Q: What chemical problem does this site on the HTH arsR-type domain-containing protein from Pseudomonadota pose for an antibody?

A: Its helices, strands and loops mix arginines, acidic groups and serines with leucines and aromatic rings. A binder must cover the nonpolar patches while finding partners for the polar groups it shields from water. Every structure and outcome here is computed rather than measured.

Q: Here are the chains, each numbered sequentially.

Target: MTFRKTISSDIAQCSTSSHGAATDVLALSQSDVAVLAETFRLLGDQSRLKILLHCMRGSVAVGDIADSLDLSQSLVSHHLRLLRGARLVRGERQSKHIFYGIADQHVSQVLQDMASHISEDRSDD

Starting Fv: VH: QVQLVQSGAEVKKPGSSVKVSCKASGYSFRLSDIHWVRQAPGQGLEWMGIIQILIDSRYYNQRFKGRVTITADESTSTAYMELSSLRSEDTAVYYCAREPILGSYSFYWGQGTLVTVSS VL: DIVMTQTPLSLSVTPGQPASISCRSSQSLVFSYESNYIHWYLQKPGQSPQLLIYKTSNRASGVPDRFSGSGSGTDFTLKISRVEAEDVGVYYCMQIGYAQPTFGQGTKLEIK

Computed backbone of the complex, before any changes:
Amino acid sequence: MTFRKTISSDIAQCSTSSHGAATDVLALSQSDVAVLAETFRLLGDQSRLKILLHCMRGSVAVGDIADSLDLSQSLVSHHLRLLRGARLVRGERQSKHIFYGIADQHVSQVLQDMASHISEDRSDD
Amino acid sequence: QVQLVQSGAEVKKPGSSVKVSCKASGYSFRLSDIHWVRQAPGQGLEWMGIIQILIDSRYYNQRFKGRVTITADESTSTAYMELSSLRSEDTAVYYCAREPILGSYSFYWGQGTLVTVSS
Amino acid sequence: DIVMTQTPLSLSVTPGQPASISCRSSQSLVFSYESNYIHWYLQKPGQSPQLLIYKTSNRASGVPDRFSGSGSGTDFTLKISRVEAEDVGVYYCMQIGYAQPTFGQGTKLEIK
């Protein structure tokens, strides 16, 4: 408890740097922590997570995502709307279709690191 | 050492099906994507499809929609590609290729499987 | 579908001289942060293809530094600073980040 309040004081002095390529986790506001917690909660749905992981390979249209994962297009569209709102994916119109991909490298890296983590745990039996 | 060993050459009649296997070793099979690519004699490379083993996802080149099926068996670390309703134009060398999800990027190819379709 | 167009389709080079191969996509490949999904492969005579360059400019493990890749948007280039006899084969570019992955037609490199 006491140790964290000391760190919190130092973080307040650095809060103006929160727009950079890397965010100091100790500089997060209480509202930022709530957003982060909600973001991780959104990753907890298996179908939504599969859609997000599918988008890591590149940009794909809703119909192709649905076919690839054997899910309905309405379910995929619902999950993509949630993921886009949380800035985990982004869409871009290409001709007559909207293609969805991972929003940025940070999202991709988190997913890759967690996949590595769970694979190491399984190898430990 | 990463290895992809494919099944042997096959000769098929038009209208039949072929199932090519690709046995993987030397890496975590689950943490990879397997591509299938073919090459007709004297021609370039043609992408056929992919299986993302971790999420059980399959995506096919639209040219082959309805004719190609890609599967994987994690217990044997083996991927399969089945092409149905074979035609003489399907005569080609069929390759599997492994793309890792994690770590240093690589793209390892199997030795290829010649499939000949003739009457 | 994204069409990848390679030029030239055939290239004859004196050993020790540079070579350059162009790959043009039918639409921009800068859609997402991972829009640099151009890979380059070499298929030596009688062999399976092997990765040379991934994500436009990164050399694969074991690839000599005389190979380099560059480009963005619709235009991508593979360069060989000094061609050697072992570089003979067919070079393919590939995009993998948009819709269905597609290869270029291939560029055959020969030694004069």

What happens with VL Phe31Asn and Tyr98His?

A: They are predicted to diminish binding greatly. VL Phe31 lies against target Ser59, Glu92 and Phe99, whereas VL Tyr98 only grazes target Ser59 and Gln94. The mutant cannot be placed reliably. Losing the phenyl ring's broad surface is a plausible cause, but neither replacement is isolated.

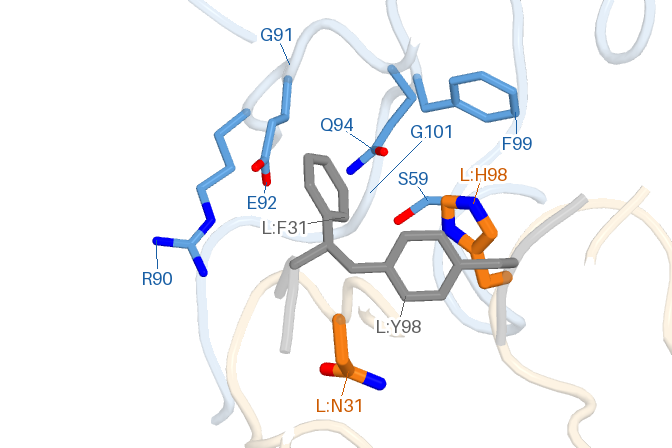
VL Phe31Asn and Tyr98His are overlaid on the incumbent's pose, with old side chains gray, new ones orange, and target residues including Ser59, Glu92 and Phe99 blue. Dashes in these pictures mark polar contacts in a single prediction; the text follows the consensus of the predictions, so the two can differ.

Q: And VH Ile55Thr with VL Ser32Asp?

A: This mutant is expected to be a much weaker binder. VH Ile55 rests on target Lys50, Leu53 and His54, and VL Ser32 brushes target Ser59, Arg90 and Ile102. No dependable new arrangement emerges. Threonine may offer that helix too little nonpolar surface, though the added charge could also matter.

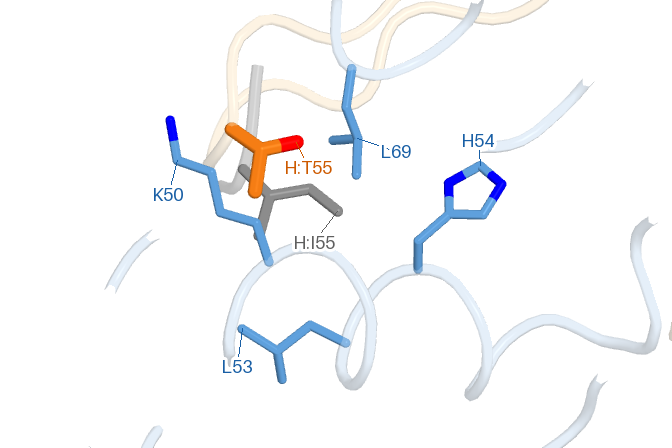
VH Ile55Thr is overlaid on the incumbent's pose beside target Lys50, Leu53 and His54.

Q: What about VH Ile55Val with VL Gly97Tyr?

A: The pair is predicted to diminish binding sharply. Valine shortens the side chain lying on the target helix, while tyrosine adds a large ring where VL Gly97 makes a backbone hydrogen bond with target Ser59. Either could disturb the fit, and the new contacts are uncertain.

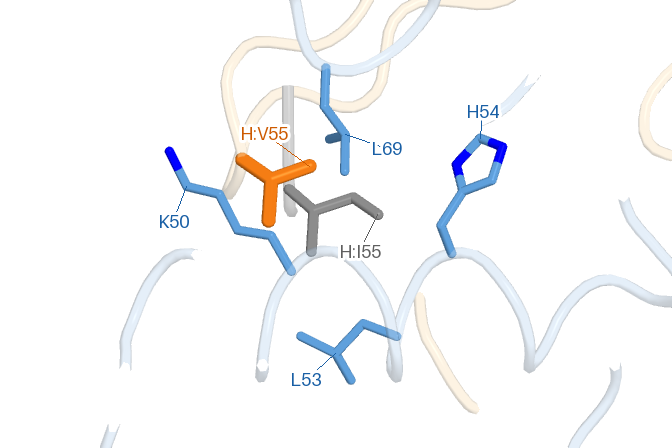
VH Ile55Val appears with target Lys50, Leu53, His54 and Leu69.

Q: How do VL Tyr98Gln and Ala99Gly fare?

A: Predicted binding is essentially unchanged, so the incumbent stays. VL Gly99 keeps the backbone bond to target Ser59 but loses contact with target Phe99, which VL Gln98 picks up. VL Phe31 also reaches target Arg90. These shifts may balance out.

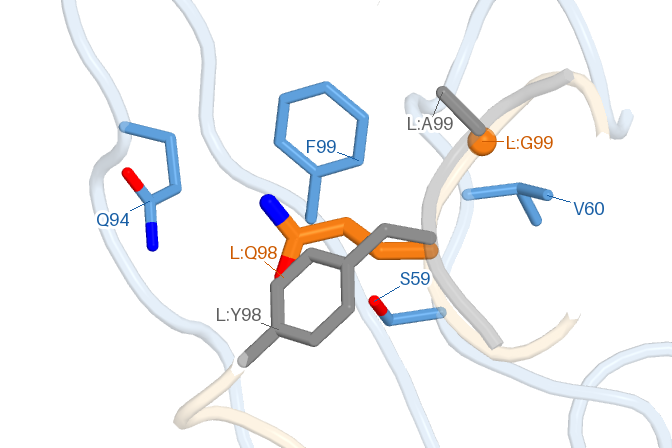
VL Tyr98Gln and Ala99Gly appear with target Ser59, Gln94 and Phe99.

Q: What of VH Ser57Asp with VL Gly97Tyr?

A: A far weaker binder is expected, with no trustworthy pose. VH Ser57 sits at the edge of target His54, Ser68 and Leu69, where a charge may be costly to bury. The tyrosine again occupies the position bonded to target Ser59, so either replacement could be responsible.

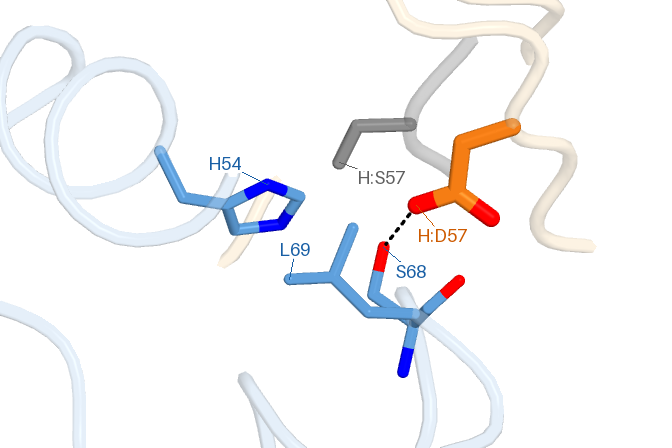
VH Ser57Asp is shown near target His54, Ser68 and Leu69.

Q: And VH Ser57Thr with VH Glu99Arg?

A: These are predicted to diminish binding severely. VH Glu99 forms a salt bridge with target Arg57, so reversing its charge probably turns attraction into repulsion. The mutant's placement is unresolved, as is the effect of threonine at the lightly engaged position 57.

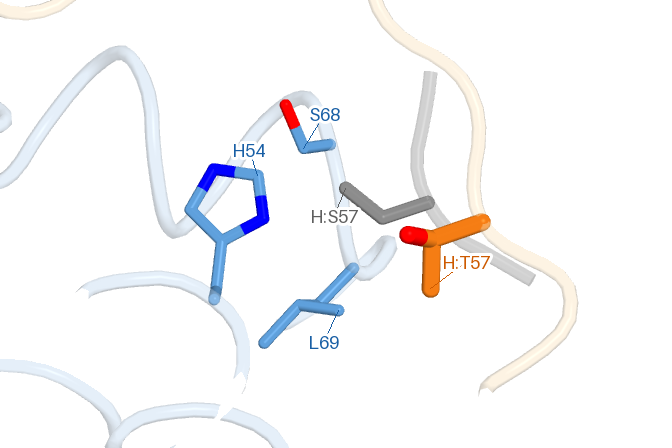
VH Ser57Thr is shown near target His54, Ser68 and Leu69.

Q: What comes of VH Ile101Leu and VL Phe31Gln?

A: The result is expected to be a much weaker binder. VH Ile101 only skims target Gln112, so suspicion falls more on swapping the well-packed ring of VL Phe31 for an amide. There is no reliable new geometry to confirm this.

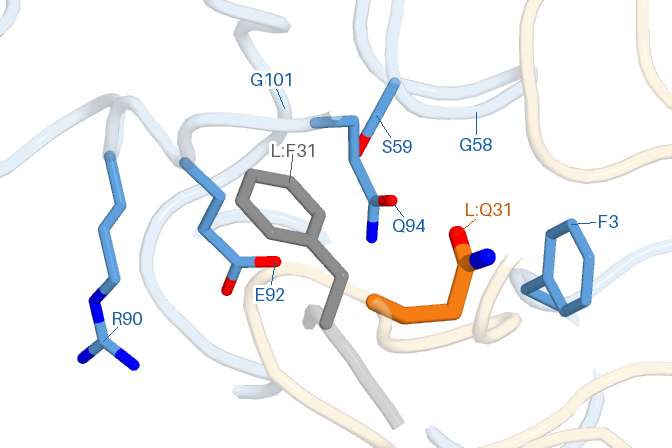
VL Phe31Gln appears among target residues including Ser59, Arg90 and Glu92.

Q: How about VH Ile55Leu with VL Glu34Ile?

A: This pair is predicted to diminish binding, though less drastically. VL Glu34 has no persistent target partner, while leucine changes the branching against target Lys50, Leu53 and His54. Shape may matter there as well as hydrophobicity, but the mutant's pose is uncertain.

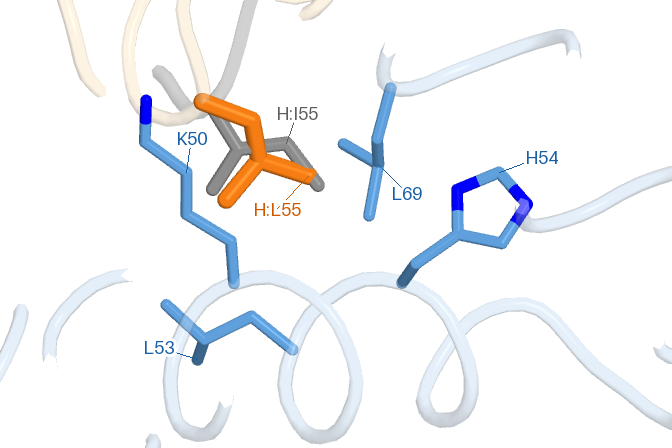
VH Ile55Leu is drawn with target Lys50, Leu53, His54 and Leu69.

Q: What do VH Gln52Glu and VL Ile96Gly do?

A: They are predicted to boost binding, and both enter the incumbent. VH Glu52 keeps the hydrogen bond to target His54 and turns simple contact with target Arg57 into a salt bridge. VL position 96 just grazes that arginine before and after. Elsewhere, VH Ile55 reaches target Leu69, and VL Tyr98 settles against target Ser59 and hydrogen-bonds to target Gln94. Charge pairing and a closer fit may both contribute.

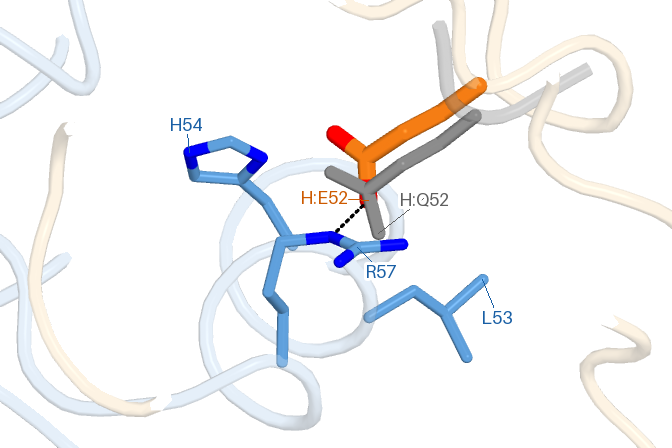
VH Gln52Glu is drawn with target Leu53, His54 and Arg57.

Q: And VH Ser57Ala with VL Tyr98Arg?

A: This mutant is expected to be a stronger binder and becomes the incumbent. VH position 57 gives up a hydrogen bond to the target Ser68 backbone but now lies against target Leu69 as well as Ser68, a setting that plausibly suits a methyl group. VL Arg98 exchanges the tyrosine's packing and bond to target Gln94 for a hydrogen bond to target Ser59. VH Glu52 loses its salt bridge but still touches target Arg57.

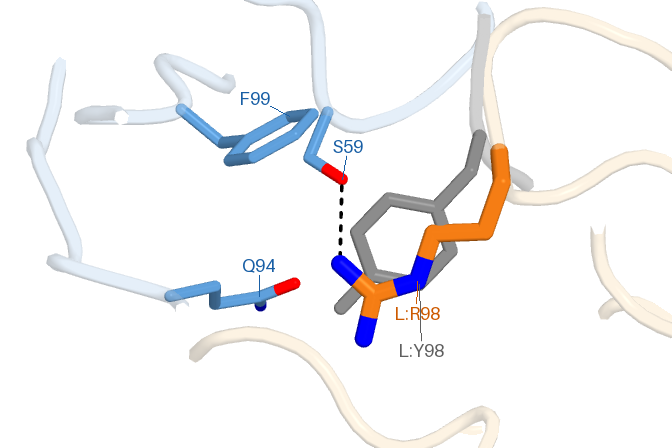
VL Tyr98Arg appears beside target Ser59, Gln94 and Phe99.

Q: What happens with VH Arg58Ile and VL Arg98Asn?

A: A weaker binder is expected. VH Ile58 keeps the bond between its backbone and that of target Ser68, but a further hydrogen bond to that serine disappears. VL Asn98, perhaps too short, loses the bond to target Ser59, and VL Phe31 comes away from target Glu92 and Tyr100.

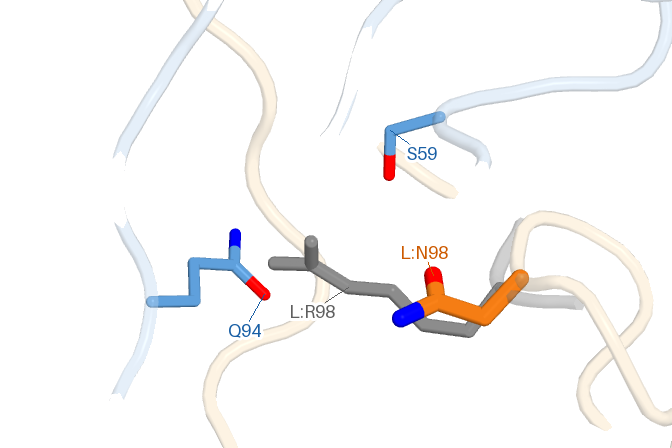
VL Arg98Asn appears beside target Ser59 and Gln94.

Q: How do VH Ile55Phe and Leu102Lys compare?

A: They are predicted to diminish binding greatly. VH Ile55 fits against target Lys50, Leu53, His54 and Leu69, and VH Leu102 against target Gln112 and Ala115. A ring might crowd the first patch and a charge might suit the second poorly, but the mutant has no convincing placement.

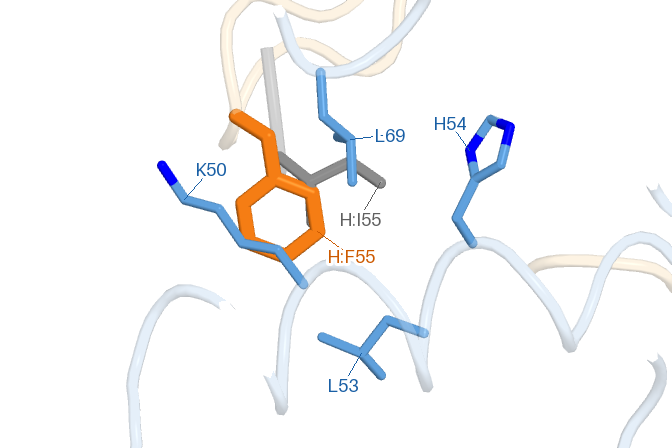
VH Ile55Phe is shown with target Lys50, Leu53, His54 and Leu69.

Q: What about VL Tyr33Gly and Gly97Leu?

A: Together they are predicted to boost binding greatly, giving a new incumbent. VL Gly33 abandons the tyrosine's contacts with target Ile102, Asp104 and Gln105, while VL Leu97 keeps the backbone bond to target Ser59. Target Arg90 gains packing from VL Phe31 and a hydrogen bond from VL Ser32. VL Ser28 gains a backbone hydrogen bond to target Gln94, although VH Arg58 loses its extra bond to target Ser68. Removing the ring may let its loop settle better, but the leucine's share is unknown.

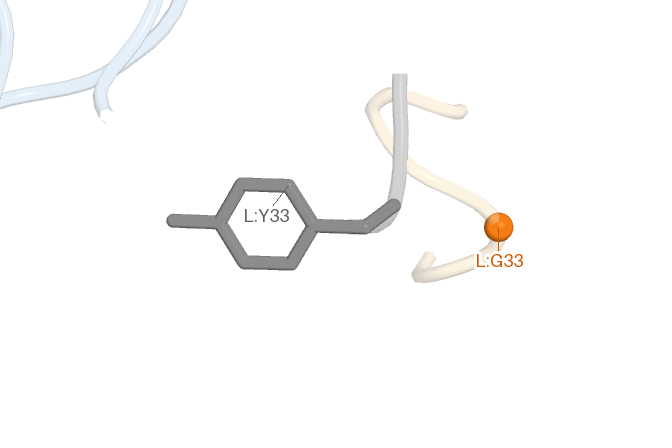
VL Tyr33Gly is shown with the old binder laid onto the new pose and no target residue close enough to draw.

Q: And VH Glu99Leu with VL Phe31Trp?

A: This is expected to be a far weaker binder. VH Leu99 loses the salt bridge to target Arg57, whereas VL Trp31 keeps the ring contacts and adds a hydrogen bond to the target Ile102 backbone. The pose shifts: VH Glu52 regains its salt bridge, but VH loses packing with target Leu69 and Gln112 and its backbone pairing with target Ser68. The missing carboxylate seems the likelier cause, although the larger ring could contribute.

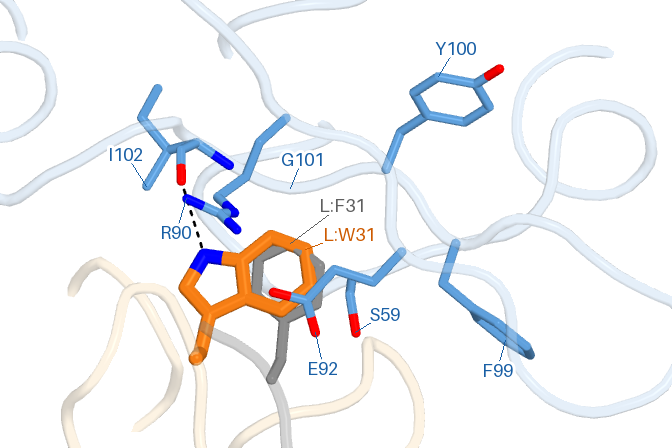
VL Phe31Trp appears among target residues including Ser59, Arg90, Glu92 and Ile102.

Q: Which design ranks highest overall?

A: The one carrying VH Gln52Glu and Ser57Ala with VL Tyr33Gly, Ile96Gly, Gly97Leu and Tyr98Arg. It is expected to be a much stronger binder than the start, and its interface is modelled with confidence.

Its sequence: VH: QVQLVQSGAEVKKPGSSVKVSCKASGYSFRLSDIHWVRQAPGQGLEWMGIIEILIDARYYNQRFKGRVTITADESTSTAYMELSSLRSEDTAVYYCAREPILGSYSFYWGQGTLVTVSS VL: DIVMTQTPLSLSVTPGQPASISCRSSQSLVFSGESNYIHWYLQKPGQSPQLLIYKTSNRASGVPDRFSGSGSGTDFTLKISRVEAEDVGVYYCMQGLRAQPTFGQGTKLEIK

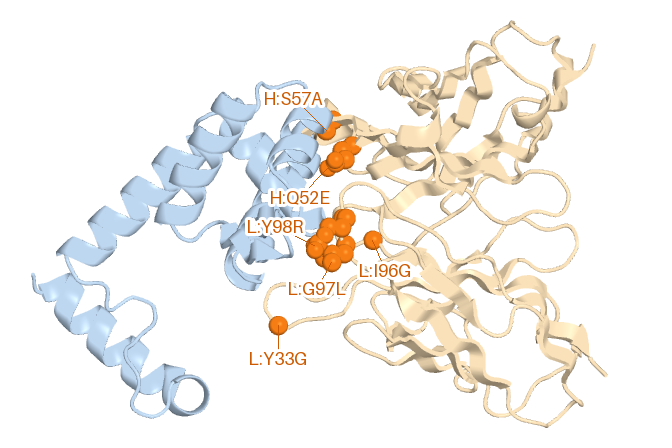
The whole complex shows the target in pale blue, the binder in pale orange, and side chains differing from the start as orange spheres.

Q: What does this target want from a binder?

A: Because replacements come in pairs, individual preferences are inferences. The predictions favor acidic side chains around target Arg57, with VH Asp33 and Glu99 forming salt bridges and VH Glu52 bonding to target His54. Along the helices, they favor nonpolar VH Ile55, Ala57 and Leu102, with VH Arg58 and Tyr59 hydrogen-bonding to target Ser68 and Asp64 respectively.

In VL, they favor an aromatic ring at 31 against the target strands, serine at 32 for target Arg90, a long hydrogen-bond donor at 98, and glycine at 33 together with leucine at 97, whose backbone holds target Ser59. They disfavor mutants that remove or reverse the charge at VH 99, reshape VH Ile55, put an amide at VL 31, or place tyrosine at VL 97.